# Nanobody edits against a DUF982 domain-containing protein

The target was a DUF982 domain-containing protein from the Rhizobium/Agrobacterium group.

Target sequence: MKNVICFPAHRQRIEIKRCAGNLDRLNGEAASRYWREEMRLLAARLSAIGMCEAEVSKQALLFTGAVMEEMQRAYAERAITAE

Starting nanobody, numbered sequentially along the chain: EVQLLESGGGLVQPGGSLRLSCAASGRTFSIVSMGWFRQAPGKGREFVATIYWSKGTAYYGDSVKGRFTISRDNSKNTAYLQMNSLRAEDTAVYYCAAATYPSPNFVSAEVYDYWGQGTQVTVSS

Structure prediction before any mutation:
Amino acid sequence: MKNVICFPAHRQRIEIKRCAGNLDRLNGEAASRYWREEMRLLAARLSAIGMCEAEVSKQALLFTGAVMEEMQRAYAERAITAE
Amino acid sequence: EVQLLESGGGLVQPGGSLRLSCAASGRTFSIVSMGWFRQAPGKGREFVATIYWSKGTAYYGDSVKGRFTISRDNSKNTAYLQMNSLRAEDTAVYYCAAATYPSPNFVSAEVYDYWGQGTQVTVSS
Repeated sequence: MKNVICFPAHRQRIEIKRCAGNLDRLNGEAASRYWREEMRLLAARLSAIGMCEAEVSKQALLFTGAVMEEMQRAYAERAITAE
Repeated sequence: EVQLLESGGGLVQPGGSLRLSCAASGRTFSIVSMGWFRQAPGKGREFVATIYWSKGTAYYGDSVKGRFTISRDNSKNTAYLQMNSLRAEDTAVYYCAAATYPSPNFVSAEVYDYWGQGTQVTVSS
């Protein structure tokens, strides 16, 4: 599924990896607060280009899923390397 | 703010089955994953299963893999835990949990921001 976030595809991957890296360095309340702010900023950007609330929510969910997948991939690679 | 309500617990014989439900309400759009932990008397909370909300990818604890299946219905904001081939050691209070941020540490209770009240599952002959 193609993201409708206003970044080109390669910029989208950069943002996914940035968020994954930042979350990996955080835990608990700090991670929750960071993510809430990131989602607030994403929502603001999408709204600014005219996207309605329902579409903004859908894109936020898709982006969240992509970040989760990136974190799991990176975590699995570290576990292999640390052995 | 998210509220979680579990249901479906009860008494069942060994080898039997139960299906737990966890209905989320409130700001459910923030849910990233939902899952279950369980706590037997005198023990700590043990990870049972979790499901990622967007893609439906599921993960299981070793002690329940092959016997339990977690699923979700995004339209109802509800997760389900189908528990088959139940054993005495599955006896515990089962707690639904929801995480509102991505984390690879889904087996750790501290990743989950919201918790249900717990539902008792008792496996006894």

All structures and binding effects described here were computed, not measured, and remain predictions however plausible they look.

Mutant 1. Ile31→Phe/Tyr59→Gln/Tyr101→Asn/Pro102→Ile ranked lower than the starting nanobody, which remained the working design. In the binder's CDR3, Tyr101 had rested against target Ala31, Ser32 and Trp35, and Pro102 against a hydrophobic patch of Leu23, Trp35, Thr64, Val67 and Met68. Binder Ile31 in CDR1 and Tyr59 in CDR2 had only grazed target Leu61 and Gln72, respectively. The mutant could not be placed reliably on the target. Losing both CDR3 rings was the likeliest cause, though the edits were not separated.

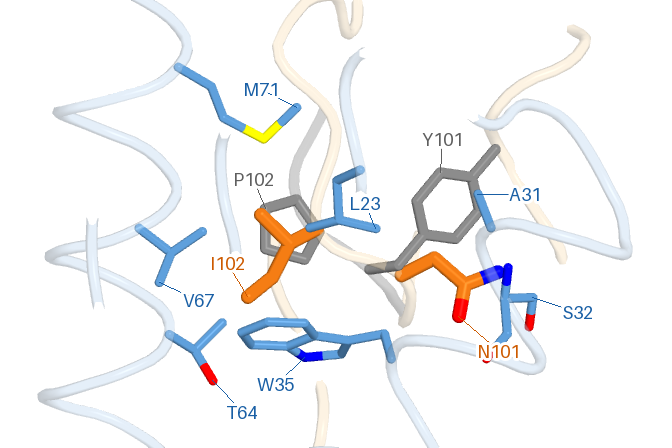
Pro102→Ile and Tyr101→Asn laid onto the earlier pose near target Leu23, Trp35 and Val67, with old side chains gray, new ones orange and target residues blue. In every panel, a dashed line is a polar contact in that particular model; some don't hold up in repeat predictions, and the text doesn't count them.

Mutant 2. Ser54→His/Pro102→Leu underperformed the working design in silico, and its binding mode was uncertain. Binder Ser54 in CDR2 had lain against target Leu61. Leucine kept position 102 hydrophobic, but it is longer than proline and does not constrain the backbone. The patch beside target Trp35 may have needed proline's compact shape, or the larger histidine may have been at fault.

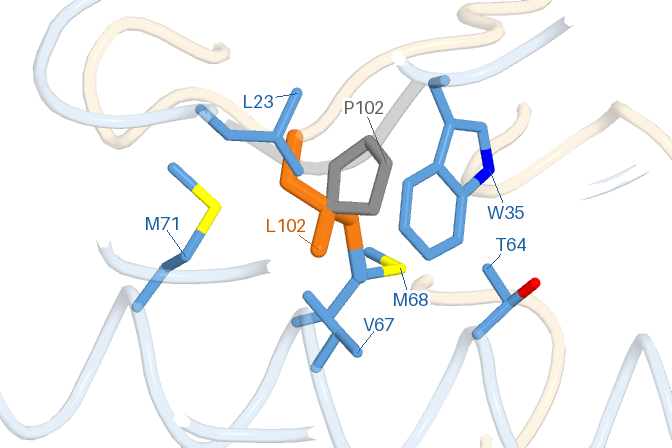
Pro102→Leu among target Leu23, Trp35, Thr64, Val67 and Met68.

Mutant 3. Thr100→His/Tyr101→Glu also ranked lower and yielded no dependable pose. Binder Thr100 had made only slight contact with target Ser32 and Trp35. Glutamate put a charge where the tyrosine ring had covered target Ala31 and Trp35, probably a poor trade on so nonpolar a surface, although the histidine could have contributed.

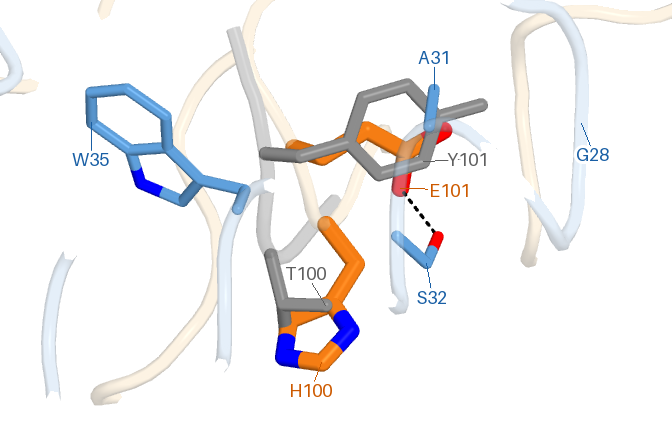
Tyr101→Glu and Thr100→His beside target Ala31, Ser32 and Trp35.

Mutant 4. Tyr52→Arg/Tyr101→Phe/Pro102→Lys/Phe106→Leu ranked far lower, with no trustworthy placement. Binder Tyr52 in CDR2 had leaned on target Met68 and Gln72 and hydrogen-bonded to the latter, which binder Phe106 also brushed. Phenylalanine preserved a ring at 101, but lysine brought a charge to the hydrophobic patch under Pro102. That looked the harshest edit, though it was not tested alone.

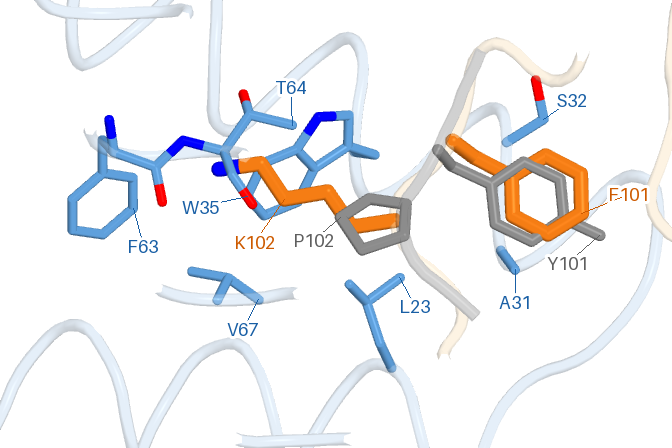
Pro102→Lys and Tyr101→Phe overlaid on the earlier pose, near target Leu23, Trp35, Thr64 and Val67.

Mutant 5. Ser33→Phe/Pro104→Arg outperformed the working design in silico and replaced it. Binder Ser33 in CDR1 had made no lasting contact, whereas phenylalanine reached target Met68, whose flexible, sulfur-containing side chain suits an aromatic ring. In CDR3, Arg104 kept proline's packing against target Met71 and Tyr75 and added a salt bridge to Asp24. Arginine can do both because it carries its charge on a long aliphatic stem.

The pose shifted as well. Binder Phe106 moved against target Met68, while binder Ser54 and Lys55 lost their packing on target Leu61 and Glu69, respectively. The new contacts apparently outweighed these losses, but the gain could not be divided between the edits.

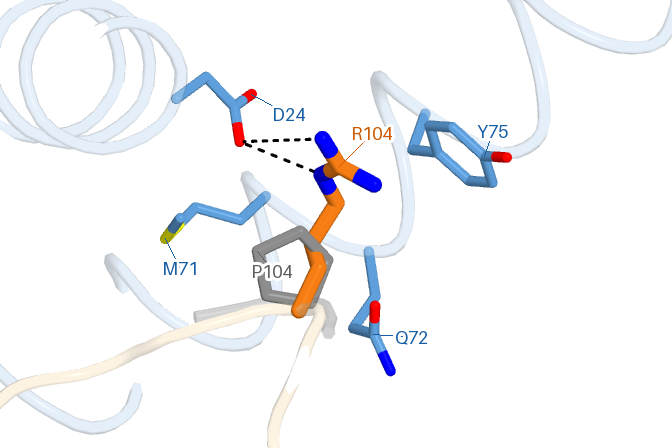
Pro104→Arg with target Asp24, Met71 and Tyr75.

Mutant 6. With Thr57→Ile/Thr100→Lys/Tyr101→Ser/Arg104→Pro, the nanobody ranked far lower and had no well-defined pose. Binder Thr57 had not been a regular contact, and Thr100 only a light one. Serine removed the ring beside target Trp35, and proline could not form the salt bridge to target Asp24. Proline at 104 had been compatible with the starting pose, so that reversal alone seemed an incomplete explanation.

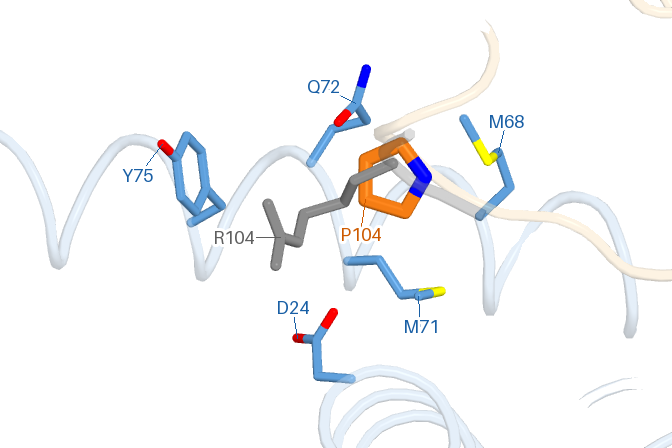
Arg104→Pro superimposed on the earlier pose, near target Asp24, Met71 and Tyr75.

Mutant 7. Ala99→Leu ranked higher and was carried forward. Neither side chain at this binder CDR3 position touched the target consistently, so direct contacts did not explain the gain. Leucine may have filled space within the nanobody and steadied the loop.

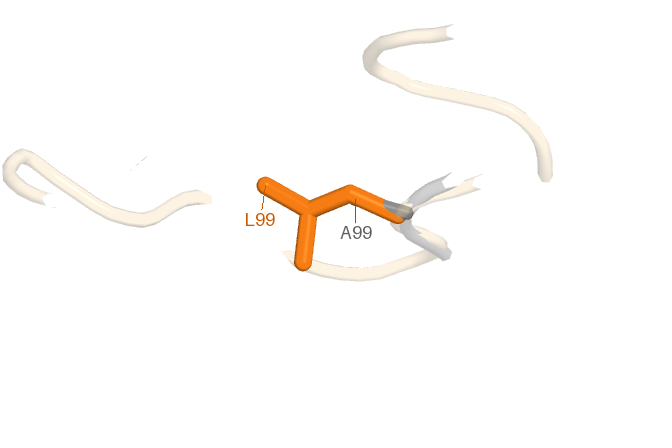
Ala99→Leu, with no target residue close enough to be drawn.

Mutant 8. Phe33→Leu/Tyr101→Glu underperformed by a wide margin in silico, leaving the binding mode unresolved. In the working design, binder Tyr101 hydrogen-bonded to the backbone of target Gly28 besides covering Ala31, Ser32 and Trp35, and binder Phe33 lay on target Met68. Leucine at least kept position 33 nonpolar, which made glutamate the stronger suspect.

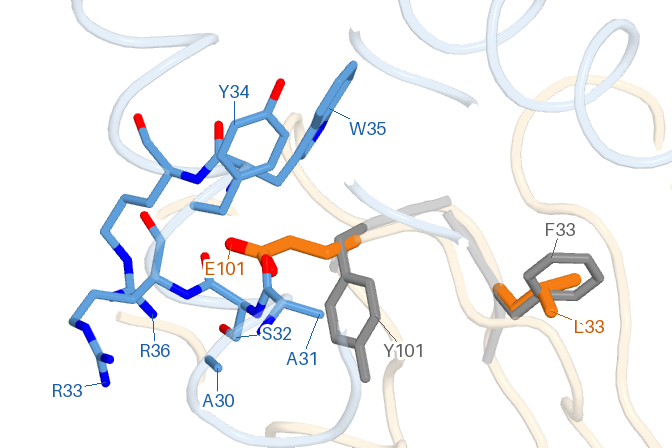
Tyr101→Glu and Phe33→Leu laid onto the earlier pose, with target Ala31, Ser32, Trp35 and Arg36.

Mutant 9. Tyr52→His/Phe106→Asn/Val111→Glu/Asp113→Pro ranked higher and became the working design. The binder loosened its hold on target Met68, which His52 only skimmed and Asn106 no longer reached steadily. Late in CDR3, however, Glu111 made light contact with the target loop at Asn27 and Gly28, where valine had made no steady contact. Binder Pro113 gave up aspartate's hydrogen bond to target Ser32 and instead nestled against Gly28 and Ser32.

Unedited binder residues gained too: Thr100 now hydrogen-bonded to target Ser32, and Tyr101 extended its packing to target Asn27 and Gly28. Glycine leaves the backbone open to close approach by rings, so a snugger fit on this loop plausibly explained the improvement. No single edit could be credited.

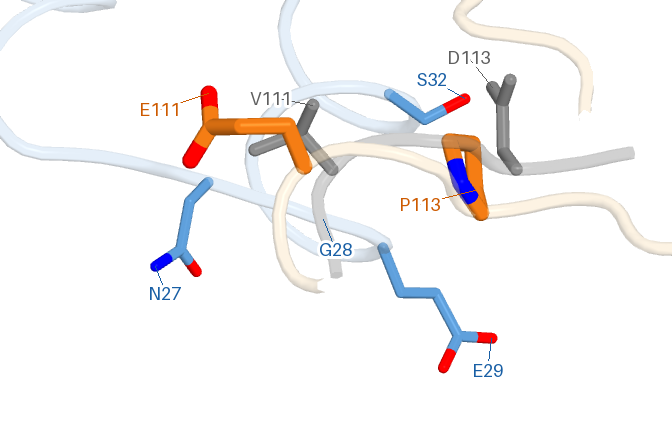
Asp113→Pro and Val111→Glu beside target Asn27, Gly28 and Ser32.

Mutant 10. Thr100→Val/Tyr101→Arg/Glu111→Tyr/Pro113→Asp ranked far lower. Lacking a hydroxyl, binder Val100 lost the hydrogen bond to target Ser32. Binder Arg101 still lay along target Ala31, Ser32 and Trp35, but no longer engaged Leu23, Asn27 or Gly28. Binder Tyr111 and Asp113 also let go of the target loop, and binder Arg27 left target Arg36.

Binder Arg101 and Asp113 each hydrogen-bonded to target Ser32, and binder Phe29 picked up target Ser57. These additions did not compensate, suggesting that close packing around the loop mattered more than extra polar contacts.

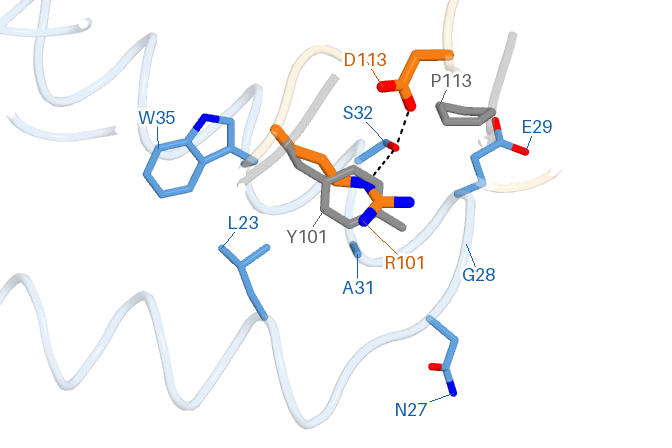
Tyr101→Arg and Pro113→Asp near target Asn27, Gly28, Ser32 and Trp35.

Mutant 11. Arg27→Glu ranked about level with the working design and was not kept. Binder Arg27 in CDR1 had pressed against target Arg36 despite their like charges, and glutamate turned the pairing into a salt bridge. The lack of benefit was not evident from the contacts. Water may have screened both the repulsion and the attraction, or lost packing may have offset the gain.

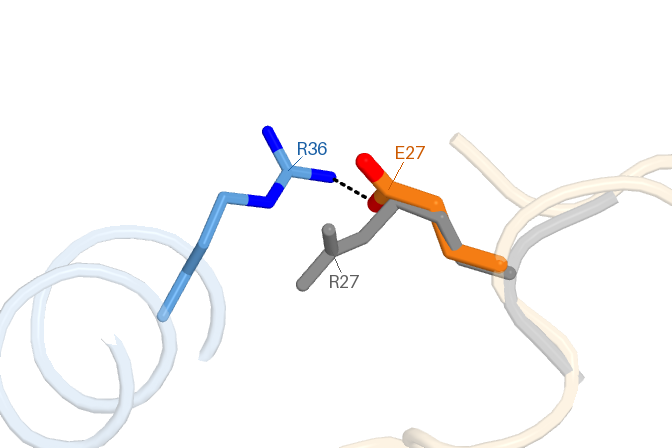
Arg27→Glu opposite target Arg36.

Mutant 12. Ser103→Ala/Glu110→Ser underperformed in silico. Binder Ala103 touched target Met68 and Met71 as lightly as serine had. Binder Ser110 formed a backbone-to-backbone hydrogen bond with target Gly28, which glutamate had only brushed. These contacts did not account for the decline, and an effect on the shape of CDR3 remained a conjecture.

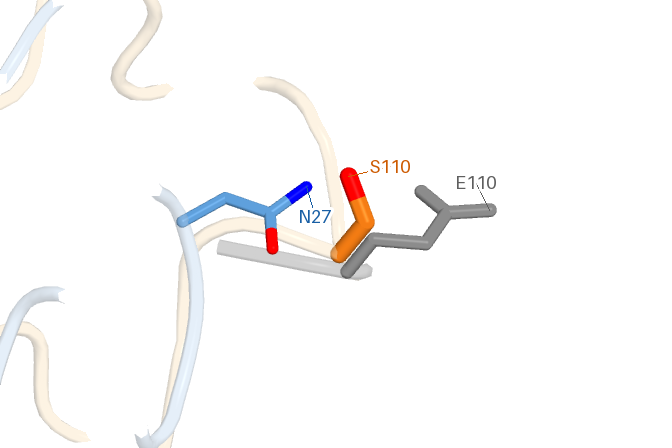
Glu110→Ser near target Asn27.

Mutant 13. Tyr101→Glu on its own ranked far lower, and the nanobody could no longer be positioned with confidence. Binder Tyr101 had spanned target Leu23, Asn27, Gly28, Ala31, Ser32 and Trp35 while hydrogen-bonding to the Gly28 backbone. Glutamate offers no broad ring face and is costly to strip of water, which probably explained the loss. The result supported the suspicion that this edit had hurt mutants 3 and 8.

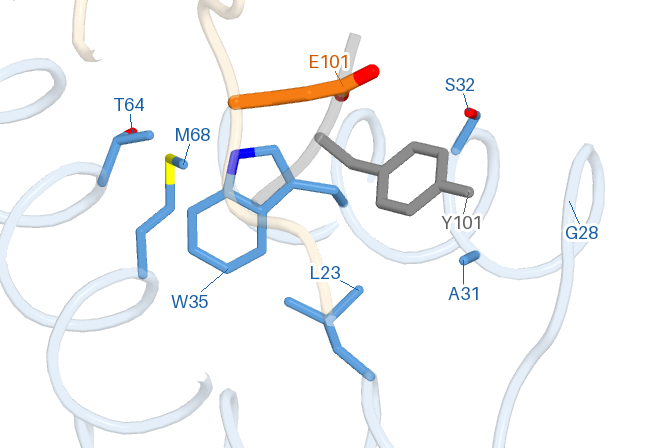
Tyr101→Glu with target Leu23, Gly28, Ala31, Ser32 and Trp35.

Mutant 14. Phe33→Leu/Tyr101→Phe/Arg104→Ser/Pro113→Leu ranked lower. Binder Leu33 still met target Met68. Binder Phe101 retained much of tyrosine's packing but lost target Leu23, Asn27 and the hydrogen bond to Gly28. Binder Ser104 stayed against target Met71 and Tyr75 without the Asp24 salt bridge, though it also escaped arginine's proximity to the like-charged target Arg78. Binder Leu113 touched target Gly28 and Glu29 in place of Gly28 and Ser32.

Elsewhere, binder Thr100 lost its bond to target Ser32, and binder Arg27 its packing on target Arg36. New hydrogen bonds from binder Tyr59 to target Gln72 and from binder Glu111 to the target Gly28 backbone, plus Glu111 packing on target Asn27, did not make up the difference. Several modest losses may have added up.

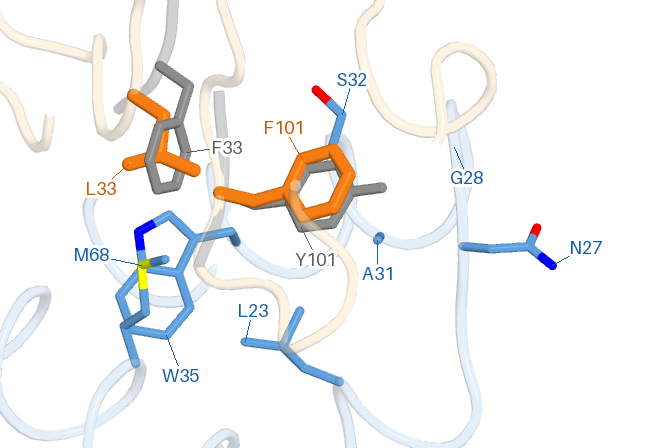
Tyr101→Phe and Phe33→Leu with target Gly28, Ala31, Trp35 and Met68.

Mutant 15. Phe33→Pro/Ser103→Phe/Arg104→Pro/Tyr114→Gly underperformed heavily in silico and gave no credible pose. The prolines removed the binder's aromatic partner for target Met68 and its charged partner for target Asp24. Binder Ser103 had sat lightly against target Met68 and Met71, where phenylalanine may have been too bulky, and Tyr114 had just reached target Ser32. The proline and glycine edits could also have distorted the loops.

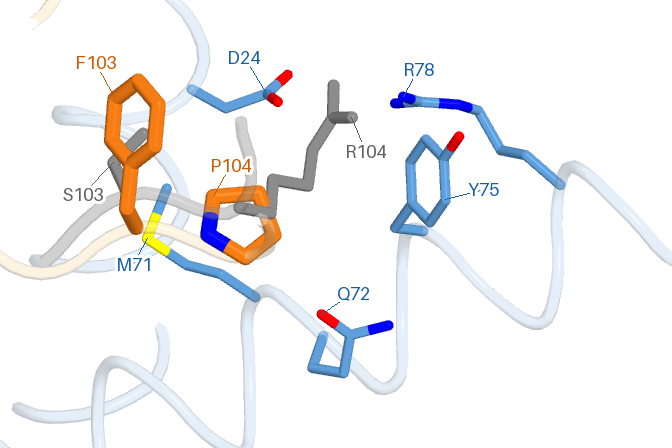
Arg104→Pro and Ser103→Phe near target Asp24, Met71, Tyr75 and Arg78.

Mutant 16. Phe33→Tyr/Pro102→Ile/Pro113→Met/Tyr114→Asp ranked far lower, again without a reliable placement. The binder lost both the proline on the target's Leu23 and Trp35 patch and the proline against target Gly28 and Ser32, possibly leaving CDR3 too flexible. The added hydroxyl at 33 and charge at 114 could not be judged separately.

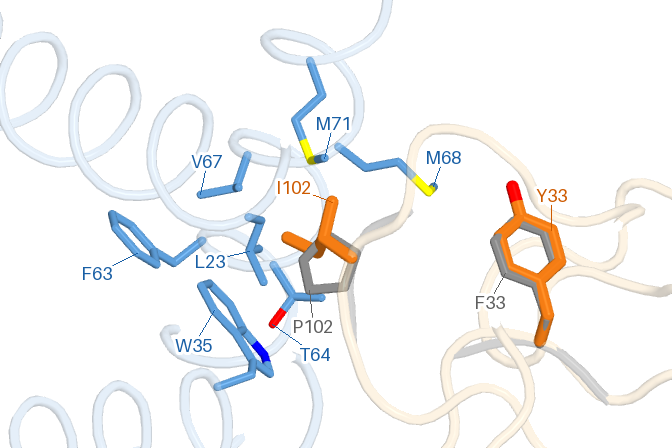
Pro102→Ile and Phe33→Tyr overlaid on the earlier pose, among target Leu23, Trp35, Val67 and Met68.

Mutant 17. Arg27→Lys/Tyr101→Ser ranked far lower. Binder Lys27 made no persistent contact with target Arg36. Binder Ser101 kept only target Ala31 and Trp35, losing the rest of tyrosine's packing and the Gly28 hydrogen bond, while binder Val32 gained a contact with target Met68. Because position 27 had tolerated even a charge reversal, the missing ring was the more probable cause.

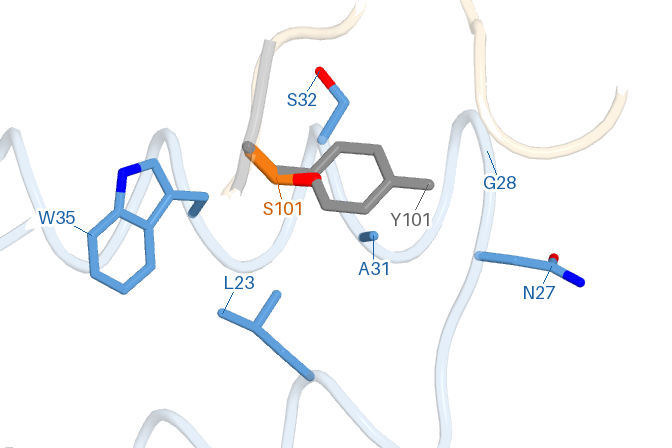
Tyr101→Ser beside target Gly28, Ala31, Ser32 and Trp35.

The best design overall was mutant 9, which ranked far higher than the starting nanobody and had a confidently predicted interface. It carried Ser33→Phe/Tyr52→His/Ala99→Leu/Pro104→Arg/Phe106→Asn/Val111→Glu/Asp113→Pro.

Final sequence: EVQLLESGGGLVQPGGSLRLSCAASGRTFSIVFMGWFRQAPGKGREFVATIHWSKGTAYYGDSVKGRFTISRDNSKNTAYLQMNSLRAEDTAVYYCAALTYPSRNNVSAEEYPYWGQGTQVTVSS

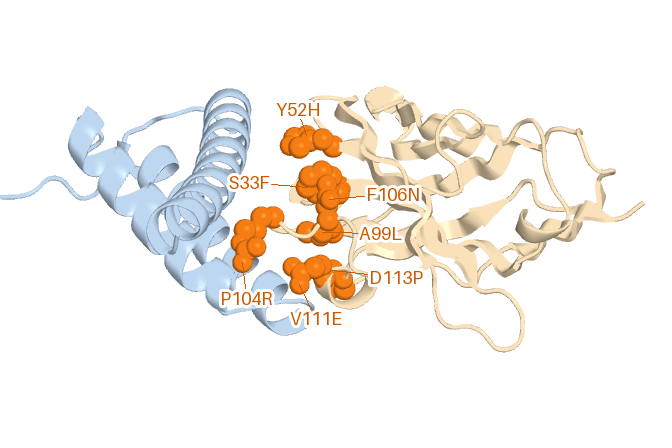
The final complex, with the target pale blue, the binder pale orange and side chains that differ from the start shown as orange spheres.

The predictions favored an interface carried mainly by CDR3. Binder position 101 was best served by tyrosine, with its ring across target Ala31 and Trp35 and a hydrogen bond to the Gly28 backbone. Position 102 favored a compact, rigid proline on target Leu23, Trp35, Thr64, Val67 and Met68. Every mutant that changed either residue ranked lower, although only Tyr101→Glu was tested alone.

Around that core, the modelled binder favored a hydroxyl at 100 for target Ser32, proline at 113 against target Gly28, and phenylalanine at 33 on target Met68. At 104 it favored a long, positive side chain that could cross target Met71 and Tyr75 to reach Asp24. These preferences came from combined edits, whereas leucine at 99 helped by itself without a steady target contact. Binder Glu1, in the framework, formed a salt bridge with target Arg36 but was never varied.

The predictions argued against small or charged residues at 101 and against replacing Pro102, even with another hydrophobic residue. They also gave little reason to chase added salt bridges or hydrogen bonds at the expense of close packing around target Gly28 and Trp35.